Client: The target is a bacterial DUF2513 domain-containing protein: MQRDMDLCRKILQVIEGGNDRPHTIGVTDLGEDEAFNVTQETLNYHVKLLIQADLVNSSGTLVRGIPVVRGLTWKGHDFVESSRNQGLWEKAKQTVKEKTGGLTLELLSAALASVAKKALGIDD

The starting antibody Fv, with heavy (HC) and light (LC) chains each numbered sequentially: VH: QVQLQQSGPELVRPGVSVKISCKGSGYTFTDYYMHWVKQSHAESLEWIGVINPGKGTVNYNQKFKDKATMTVDISSSTAYLELARLTSEDSAIYYCARAIKSTYILLYWGQGTLVTVSS VL: DIVMTQTPKFLLVSAGDKVTITCKASQSIGRKLTWYQQKPGQSPKLLIYYAEVRLTGVPDRFTGSGYGTDFTFTISTVQAEDLAVYFCQQIYEDPLTFGGGTKVEIK

Computed backbone of the complex, before any changes:
Amino acid sequence: MQRDMDLCRKILQVIEGGNDRPHTIGVTDLGEDEAFNVTQETLNYHVKLLIQADLVNSSGTLVRGIPVVRGLTWKGHDFVESSRNQGLWEKAKQTVKEKTGGLTLELLSAALASVAKKALGIDD
Amino acid sequence: QVQLQQSGPELVRPGVSVKISCKGSGYTFTDYYMHWVKQSHAESLEWIGVINPGKGTVNYNQKFKDKATMTVDISSSTAYLELARLTSEDSAIYYCARAIKSTYILLYWGQGTLVTVSS
Amino acid sequence: DIVMTQTPKFLLVSAGDKVTITCKASQSIGRKLTWYQQKPGQSPKLLIYYAEVRLTGVPDRFTGSGYGTDFTFTISTVQAEDLAVYFCQQIYEDPLTFGGGTKVEIK
Repeated sequence: MQRDMDLCRKILQVIEGGNDRPHTIGVTDLGEDEAFNVTQETLNYHVKLLIQADLVNSSGTLVRGIPVVRGLTWKGHDFVESSRNQGLWEKAKQTVKEKTGGLTLELLSAALASVAKKALGIDD
Repeated sequence: QVQLQQSGPELVRPGVSVKISCKGSGYTFTDYYMHWVKQSHAESLEWIGVINPGKGTVNYNQKFKDKATMTVDISSSTAYLELARLTSEDSAIYYCARAIKSTYILLYWGQGTLVTVSS
Repeated sequence: DIVMTQTPKFLLVSAGDKVTITCKASQSIGRKLTWYQQKPGQSPKLLIYYAEVRLTGVPDRFTGSGYGTDFTFTISTVQAEDLAVYFCQQIYEDPLTFGGGTKVEIK
């Protein structure tokens, strides 16, 4: 099963929005979510990868093999903020794909940071 | 295919009660919150409340606490909204809406049930 | 109760125009805001949740943004089929409350 970086971004945005007081305090249950238009297996695979990458906080508990999510890490919030603009997101993906032939979260994070620095007139 | 099918229009006199049904199909009925929403006119939506069919727990908008009763029948995958002691203020379209799992985000909506209270 | 103040109440625009609708919450709701579209004679349809996340299948011309109390919904290039009433709703705390709606008409 291959990583889908657009799905990763959407999952992070949903986790950010779903960390709420009135519905589920301290826990976000991602269960089956028709809004993603993917299989539950695909969704679980990507959530597990985002936890491994330290973008998503987990309680460490599994419910029916599904990780219990508690929100974003600091790094997860930074990733969402840097990728929030759709145009910058697409540009970052294109740049990484053209120069390396593949997409990783590390390369995308670096590309997003580079694009932001150029926009602000800051050289590294 | 997820579908919410509501009962047909009701024309009633003031003072009676009406019970509206909403049959869910194409999904596991007990896994998703069911909401009820009142539309008095084109630009007026009001949240009535939510029921968890799996646990049977309800949470009402205080405005509707003495007007509305939400129940479910798990065996028929049907949610009900009962409106008591109807007045002209209760004339509206009533929607059931199923949330995305474990959220209050209203993804699927019934077709609406028109309730008309005439003197 | 959290009051959602939605402006404007009415827009008459030409096809291709940009539409901007705002909702202001009476207290911070984070990103716990949804946007619905209701075409004439139809039920409301979910477009955007958590202020900015587009439901799969919703065209790219529909966007949302905001955090805290101030939220914006935009149709970048309005089309004839976008004639509808648009509603925001906060889902931060009970009772879940809607904005007053914005009727968009295309001339």

Consultant: All structures and outcomes here are computed predictions, untested by experiment.

Client: The first trial combines HC Y32H with LC R54H and T56A. HC Tyr32 grazes target Glu32 and Glu34, LC Arg54 grazes target Lys10, and LC Thr56 hydrogen-bonds to target Lys10 and Ala35 while touching Asn37. Your verdict: help, hindrance or neither?

Consultant: A predicted help, so this becomes the parent sequence. LC His54 makes a backbone hydrogen bond to target Lys10, LC Ala56 keeps the Asn37 contact, and HC His32 stays peripheral. No single mutation can take the credit.

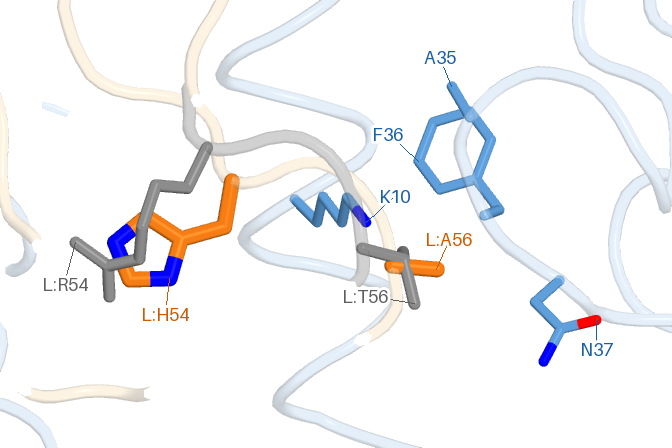
LC T56A and R54H near target Lys10, Ala35 and Asn37, with old side chains gray, new ones orange and target residues blue. Dashes in these pictures mark polar contacts in a single prediction; some don't hold up in repeat predictions, and the text doesn't count them.

Client: LC Tyr50 rests against target Val14, Gly17 and Gly18. Is Y50T harmful or helpful?

Consultant: Very helpful, by prediction, and carried forward. Threonine touches just Gly17, while HC Thr103 and Ile105 gain contact with target Ile25. Removing the bulky ring probably lets the neighbouring HC loop settle closer.

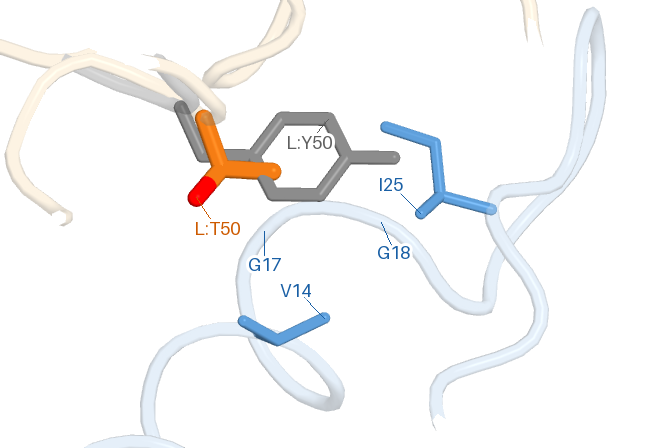
LC Y50T with target Val14, Gly17, Gly18 and Ile25.

Client: LC Leu55 lies against target Ala35. Briefly: L55F and binding?

Consultant: Predicted to impair it severely. No reliable pose emerges, perhaps because the ring needs more room than leucine.

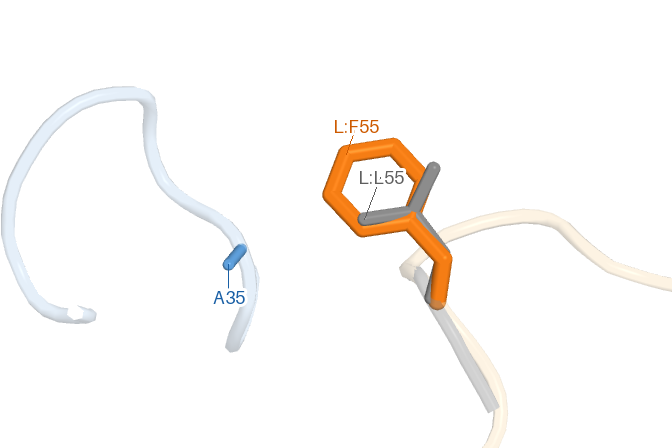
LC L55F, overlaid on the parent's pose, beside target Ala35.

Client: LC Ala56 shares a backbone hydrogen bond with target Ala35 and touches Asn37. Estimate whether A56T improves, impairs or maintains binding.

Consultant: Likely impairs it greatly, leaving no dependable pose. The starting design accommodated threonine, so the backbone may now sit too close for a branched side chain.

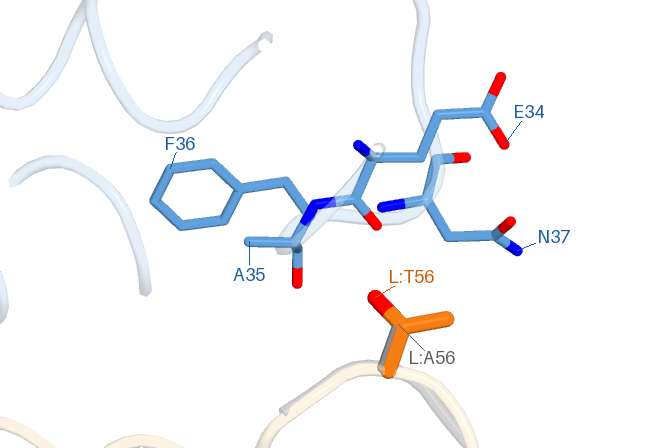
LC A56T, overlaid on the parent's pose, near target Ala35 and Asn37.

Client: Next come HC I100R and Y104P with LC A56T. HC Ile100 contacts target Leu30, HC Tyr104 target His23, and LC Ala56 target Ala35 and Asn37. Stronger or weaker?

Consultant: Much weaker in the prediction, with no convincing placement. A56T is damaging alone, so the HC mutations cannot be judged.

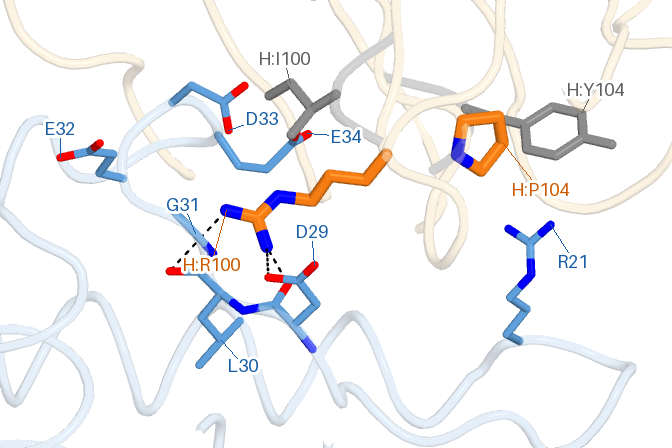
HC I100R and Y104P near target Arg21, Leu30 and Glu34.

Client: HC Ser102 has no consistent target contact. Could you give me your verdict on S102K?

Consultant: No real change is predicted, and the parent stays. Lysine finds no lasting partner either, despite the acidic target surface nearby.

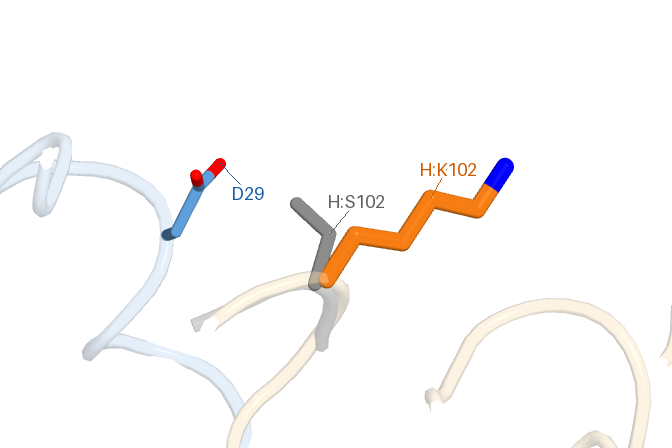
HC S102K near target Asp29.

Client: HC Lys101 touches target Asp29 and forms a salt bridge with Glu32. Is K101G harmful or helpful?

Consultant: Very harmful, according to the model, which finds no reliable pose. Glycine removes a charge that suits this acidic patch and may loosen the loop.

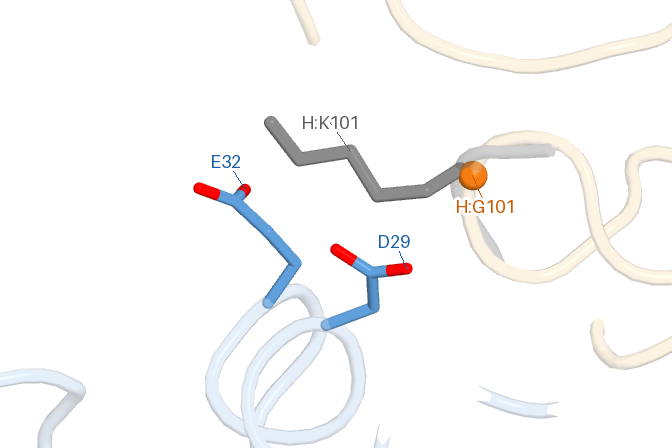
HC K101G, overlaid on the parent's pose, near target Asp29 and Glu32.

Client: Back to LC Ala56, against target Ala35 and Asn37. Briefly: A56L?

Consultant: Predicted to impair binding badly, with no settled pose. As with threonine, extra bulk plausibly obstructs the backbone hydrogen bond.

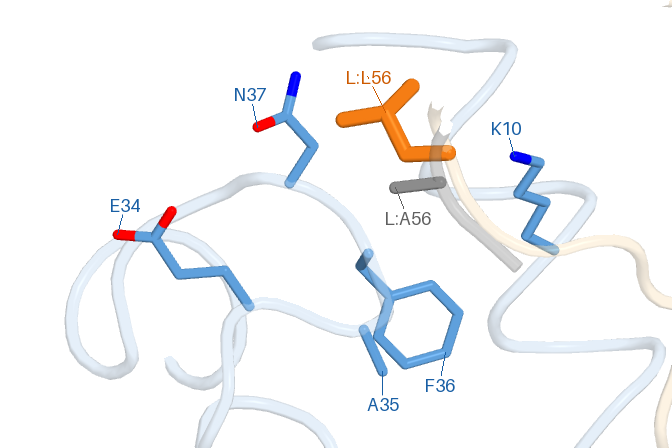
LC A56L, overlaid on the parent's pose, near target Ala35, Phe36 and Asn37.

Client: HC Ser102 has no steady partner, HC Leu107 contacts target Asp33, and LC Thr50 target Gly17. Estimate the effect of HC S102T and L107F with LC T50K.

Consultant: Likely a large impairment, without a credible pose. A long lysine may crowd the spot where shrinking tyrosine helped, though this trial doesn't isolate it.

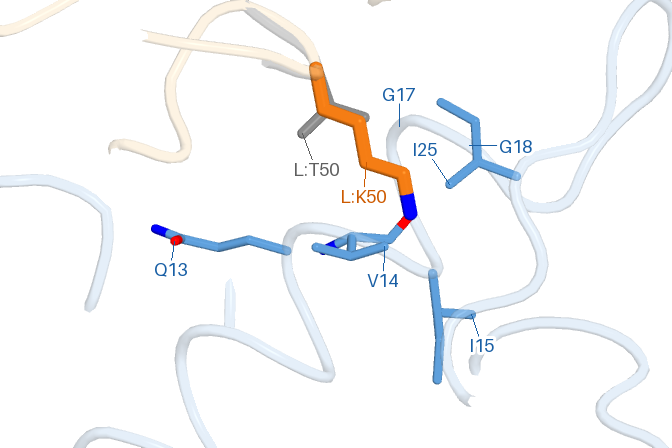
LC T50K, overlaid on the parent's pose, near target Val14, Gly17 and Gly18.

Client: Now LC V53R, A56V and D94Y. Val53 touches target Gln13 and Val14, Ala56 meets target Ala35 and Asn37, and Asp94 hydrogen-bonds to target His23. Stronger or weaker?

Consultant: Predicted far weaker, with no trustworthy pose. All three enlarge contacting residues, and the earlier trials suggest A56V might suffice.

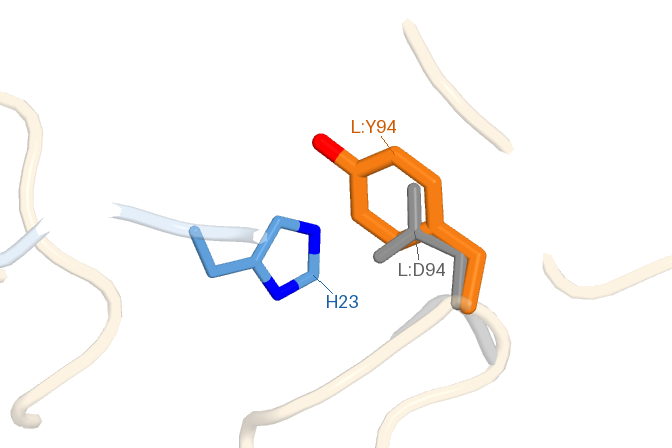
LC D94Y, overlaid on the parent's pose, beside target His23.

Client: HC Ile105 nestles against target Ile25. Is I105V a help, a hindrance or neither?

Consultant: A large predicted hindrance. Valine still reaches Ile25, and LC Ala56 gains target Phe36, but LC Arg31 and Lys32 lose contacts along target Gly17, Gly18 and Asp20. The shorter side chain may alter the seating, though the contacts don't fully explain so large a drop.

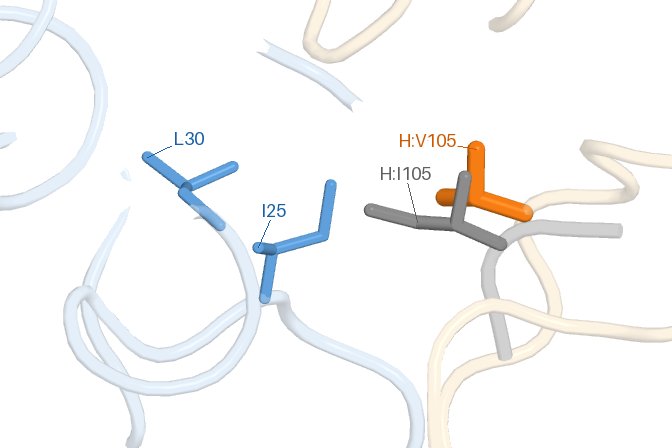
HC I105V with target Ile25 and Leu30.

Client: LC Lys32 forms a salt bridge with target Asp20 and hydrogen-bonds to that loop's backbone. LC Glu52 pairs with target Arg84, and LC Ala56 with the Ala35 backbone. Are K32E, E52P and A56T together harmful or helpful?

Consultant: Very harmful, the prediction says, and no firm pose remains. Both salt bridges are forfeited and glutamate could repel target Asp20, but A56T confounds the result.

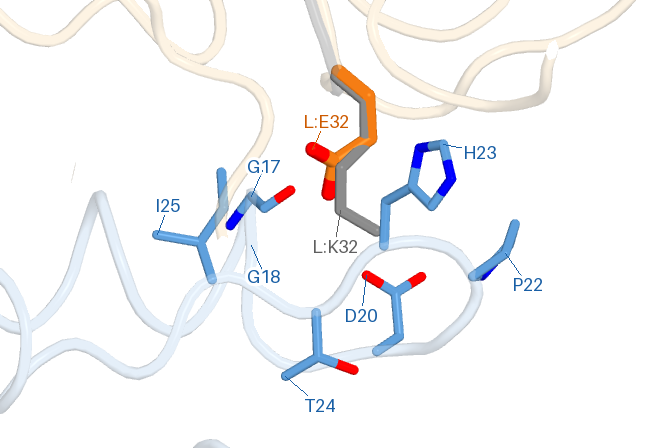
LC K32E, overlaid on the parent's pose, near target Gly18, Asp20 and Pro22.

Client: HC Arg98 forms a salt bridge with target Asp33, HC Tyr104 leans on target His23, and LC Leu96 brushes it. Briefly: HC R98G and Y104A with LC L96A?

Consultant: Predicted to impair binding heavily, leaving the pose unresolved. Losing a charge pair and an aromatic contact could explain it, though their shares are unknown.

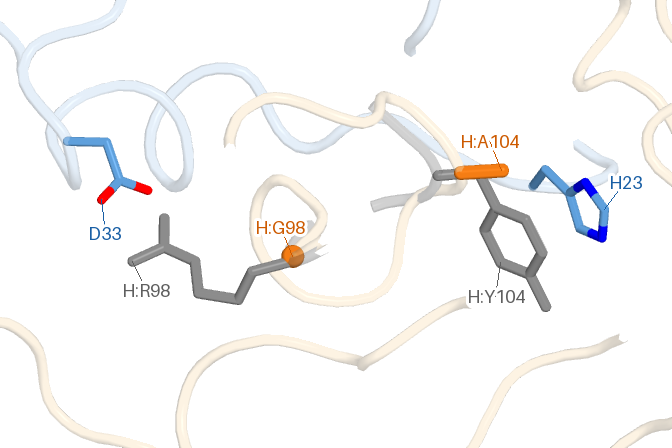
HC R98G and Y104A, overlaid on the parent's pose, with target His23 and Asp33.

Client: LC Tyr49, in the framework, contacts target Leu30. Estimate what Y49L does to binding.

Consultant: Likely improves it, giving a new parent sequence. Leucine only skims target Val14, Leu30 and Ala35, but LC Val53 and Ala56 gain target Phe36, and HC Ile100 gains Asp29. Again, a smaller residue seems to let its neighbours approach.

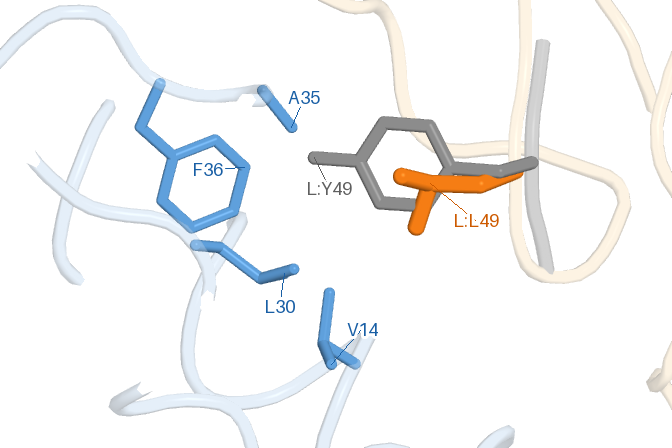
LC Y49L among target Val14, Leu30, Ala35 and Phe36.

Client: HC Lys101 touches target Asp29, HC Tyr104 target His23, and LC Val53 target Lys10, Gln13, Val14 and Phe36. With HC K101S and Y104E plus LC V53I, is binding stronger or weaker?

Consultant: Predicted much weaker, with no reliable pose. Losing HC Lys101 hurt before, and glutamate adds negative charge near an acidic surface, but the causes aren't separable.

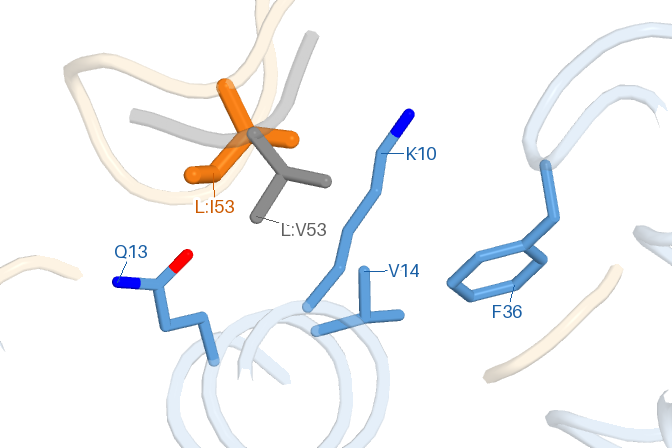
LC V53I with target Lys10, Gln13, Val14 and Phe36.

Client: HC Leu107 now rests on target Glu34. Your verdict on L107F alone?

Consultant: About equal in predicted binding, so the parent stays. Phenylalanine touches target Asp33 and Ala35 instead, apparently an even trade. That hints it wasn't the culprit in the earlier combination.

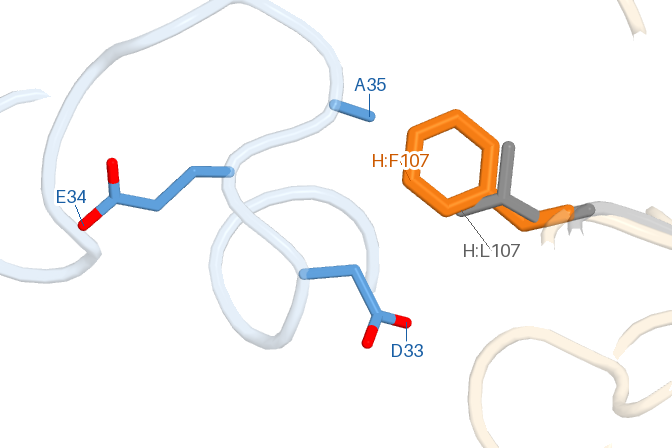
HC L107F with target Asp33, Glu34 and Ala35.

Client: LC Leu49 skims target Val14, Leu30 and Ala35, while LC Glu93 and Leu96 graze target His23. Are L49F, E93D and L96D together harmful or helpful?

Consultant: Very harmful, by prediction. The pose shifts: phenylalanine meets target Ile25 and Phe36, both aspartates brush Arg21, and binder contacts with target Leu30, Gly17 and Gly18 are lost. The restored ring may be responsible, but it isn't isolated.

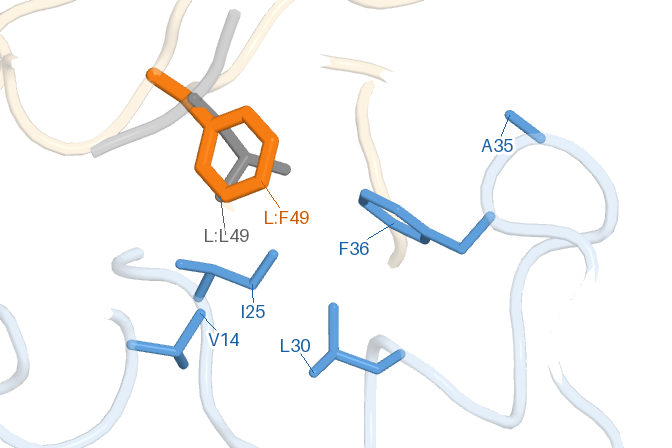
LC L49F among target Val14, Ile25, Leu30 and Phe36.

Client: Which design comes out best?

Consultant: The one carrying HC Y32H and LC Y49L, Y50T, R54H and T56A, predicted to bind far better than the start: VH: QVQLQQSGPELVRPGVSVKISCKGSGYTFTDHYMHWVKQSHAESLEWIGVINPGKGTVNYNQKFKDKATMTVDISSSTAYLELARLTSEDSAIYYCARAIKSTYILLYWGQGTLVTVSS VL: DIVMTQTPKFLLVSAGDKVTITCKASQSIGRKLTWYQQKPGQSPKLLILTAEVHLAGVPDRFTGSGYGTDFTFTISTVQAEDLAVYFCQQIYEDPLTFGGGTKVEIK

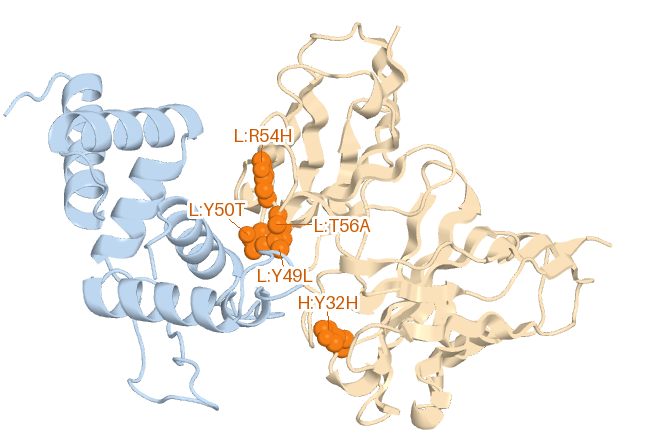
The final complex, with the target pale blue, the binder pale orange and mutated side chains as orange spheres.

Client: What does this target want from a binder?

Consultant: The predictions favor a close fit with compact LC side chains: Leu49, Thr50 against target Gly17, and Ala56 against target Ala35. Single mutations also support keeping LC Leu55, HC Ile105 on target Ile25, and positive HC Lys101 by target Asp29.

The modelled interface further rests on salt bridges from HC Arg98 to target Glu34, LC Arg31 to Glu16, LC Lys32 to Asp20 and LC Glu52 to Arg84. HC Tyr104 and LC Asp94 hold target His23, and LC Val53 meets target Val14 and Phe36. These roles are less certain, since no trial changes them singly.

HC positions 102 and 107 show some tolerance. The predictions argue against tyrosine at LC 49 or 50, enlarging LC 55 or 56, shortening HC Ile105, and stripping the positive charges that face the target's acidic loops.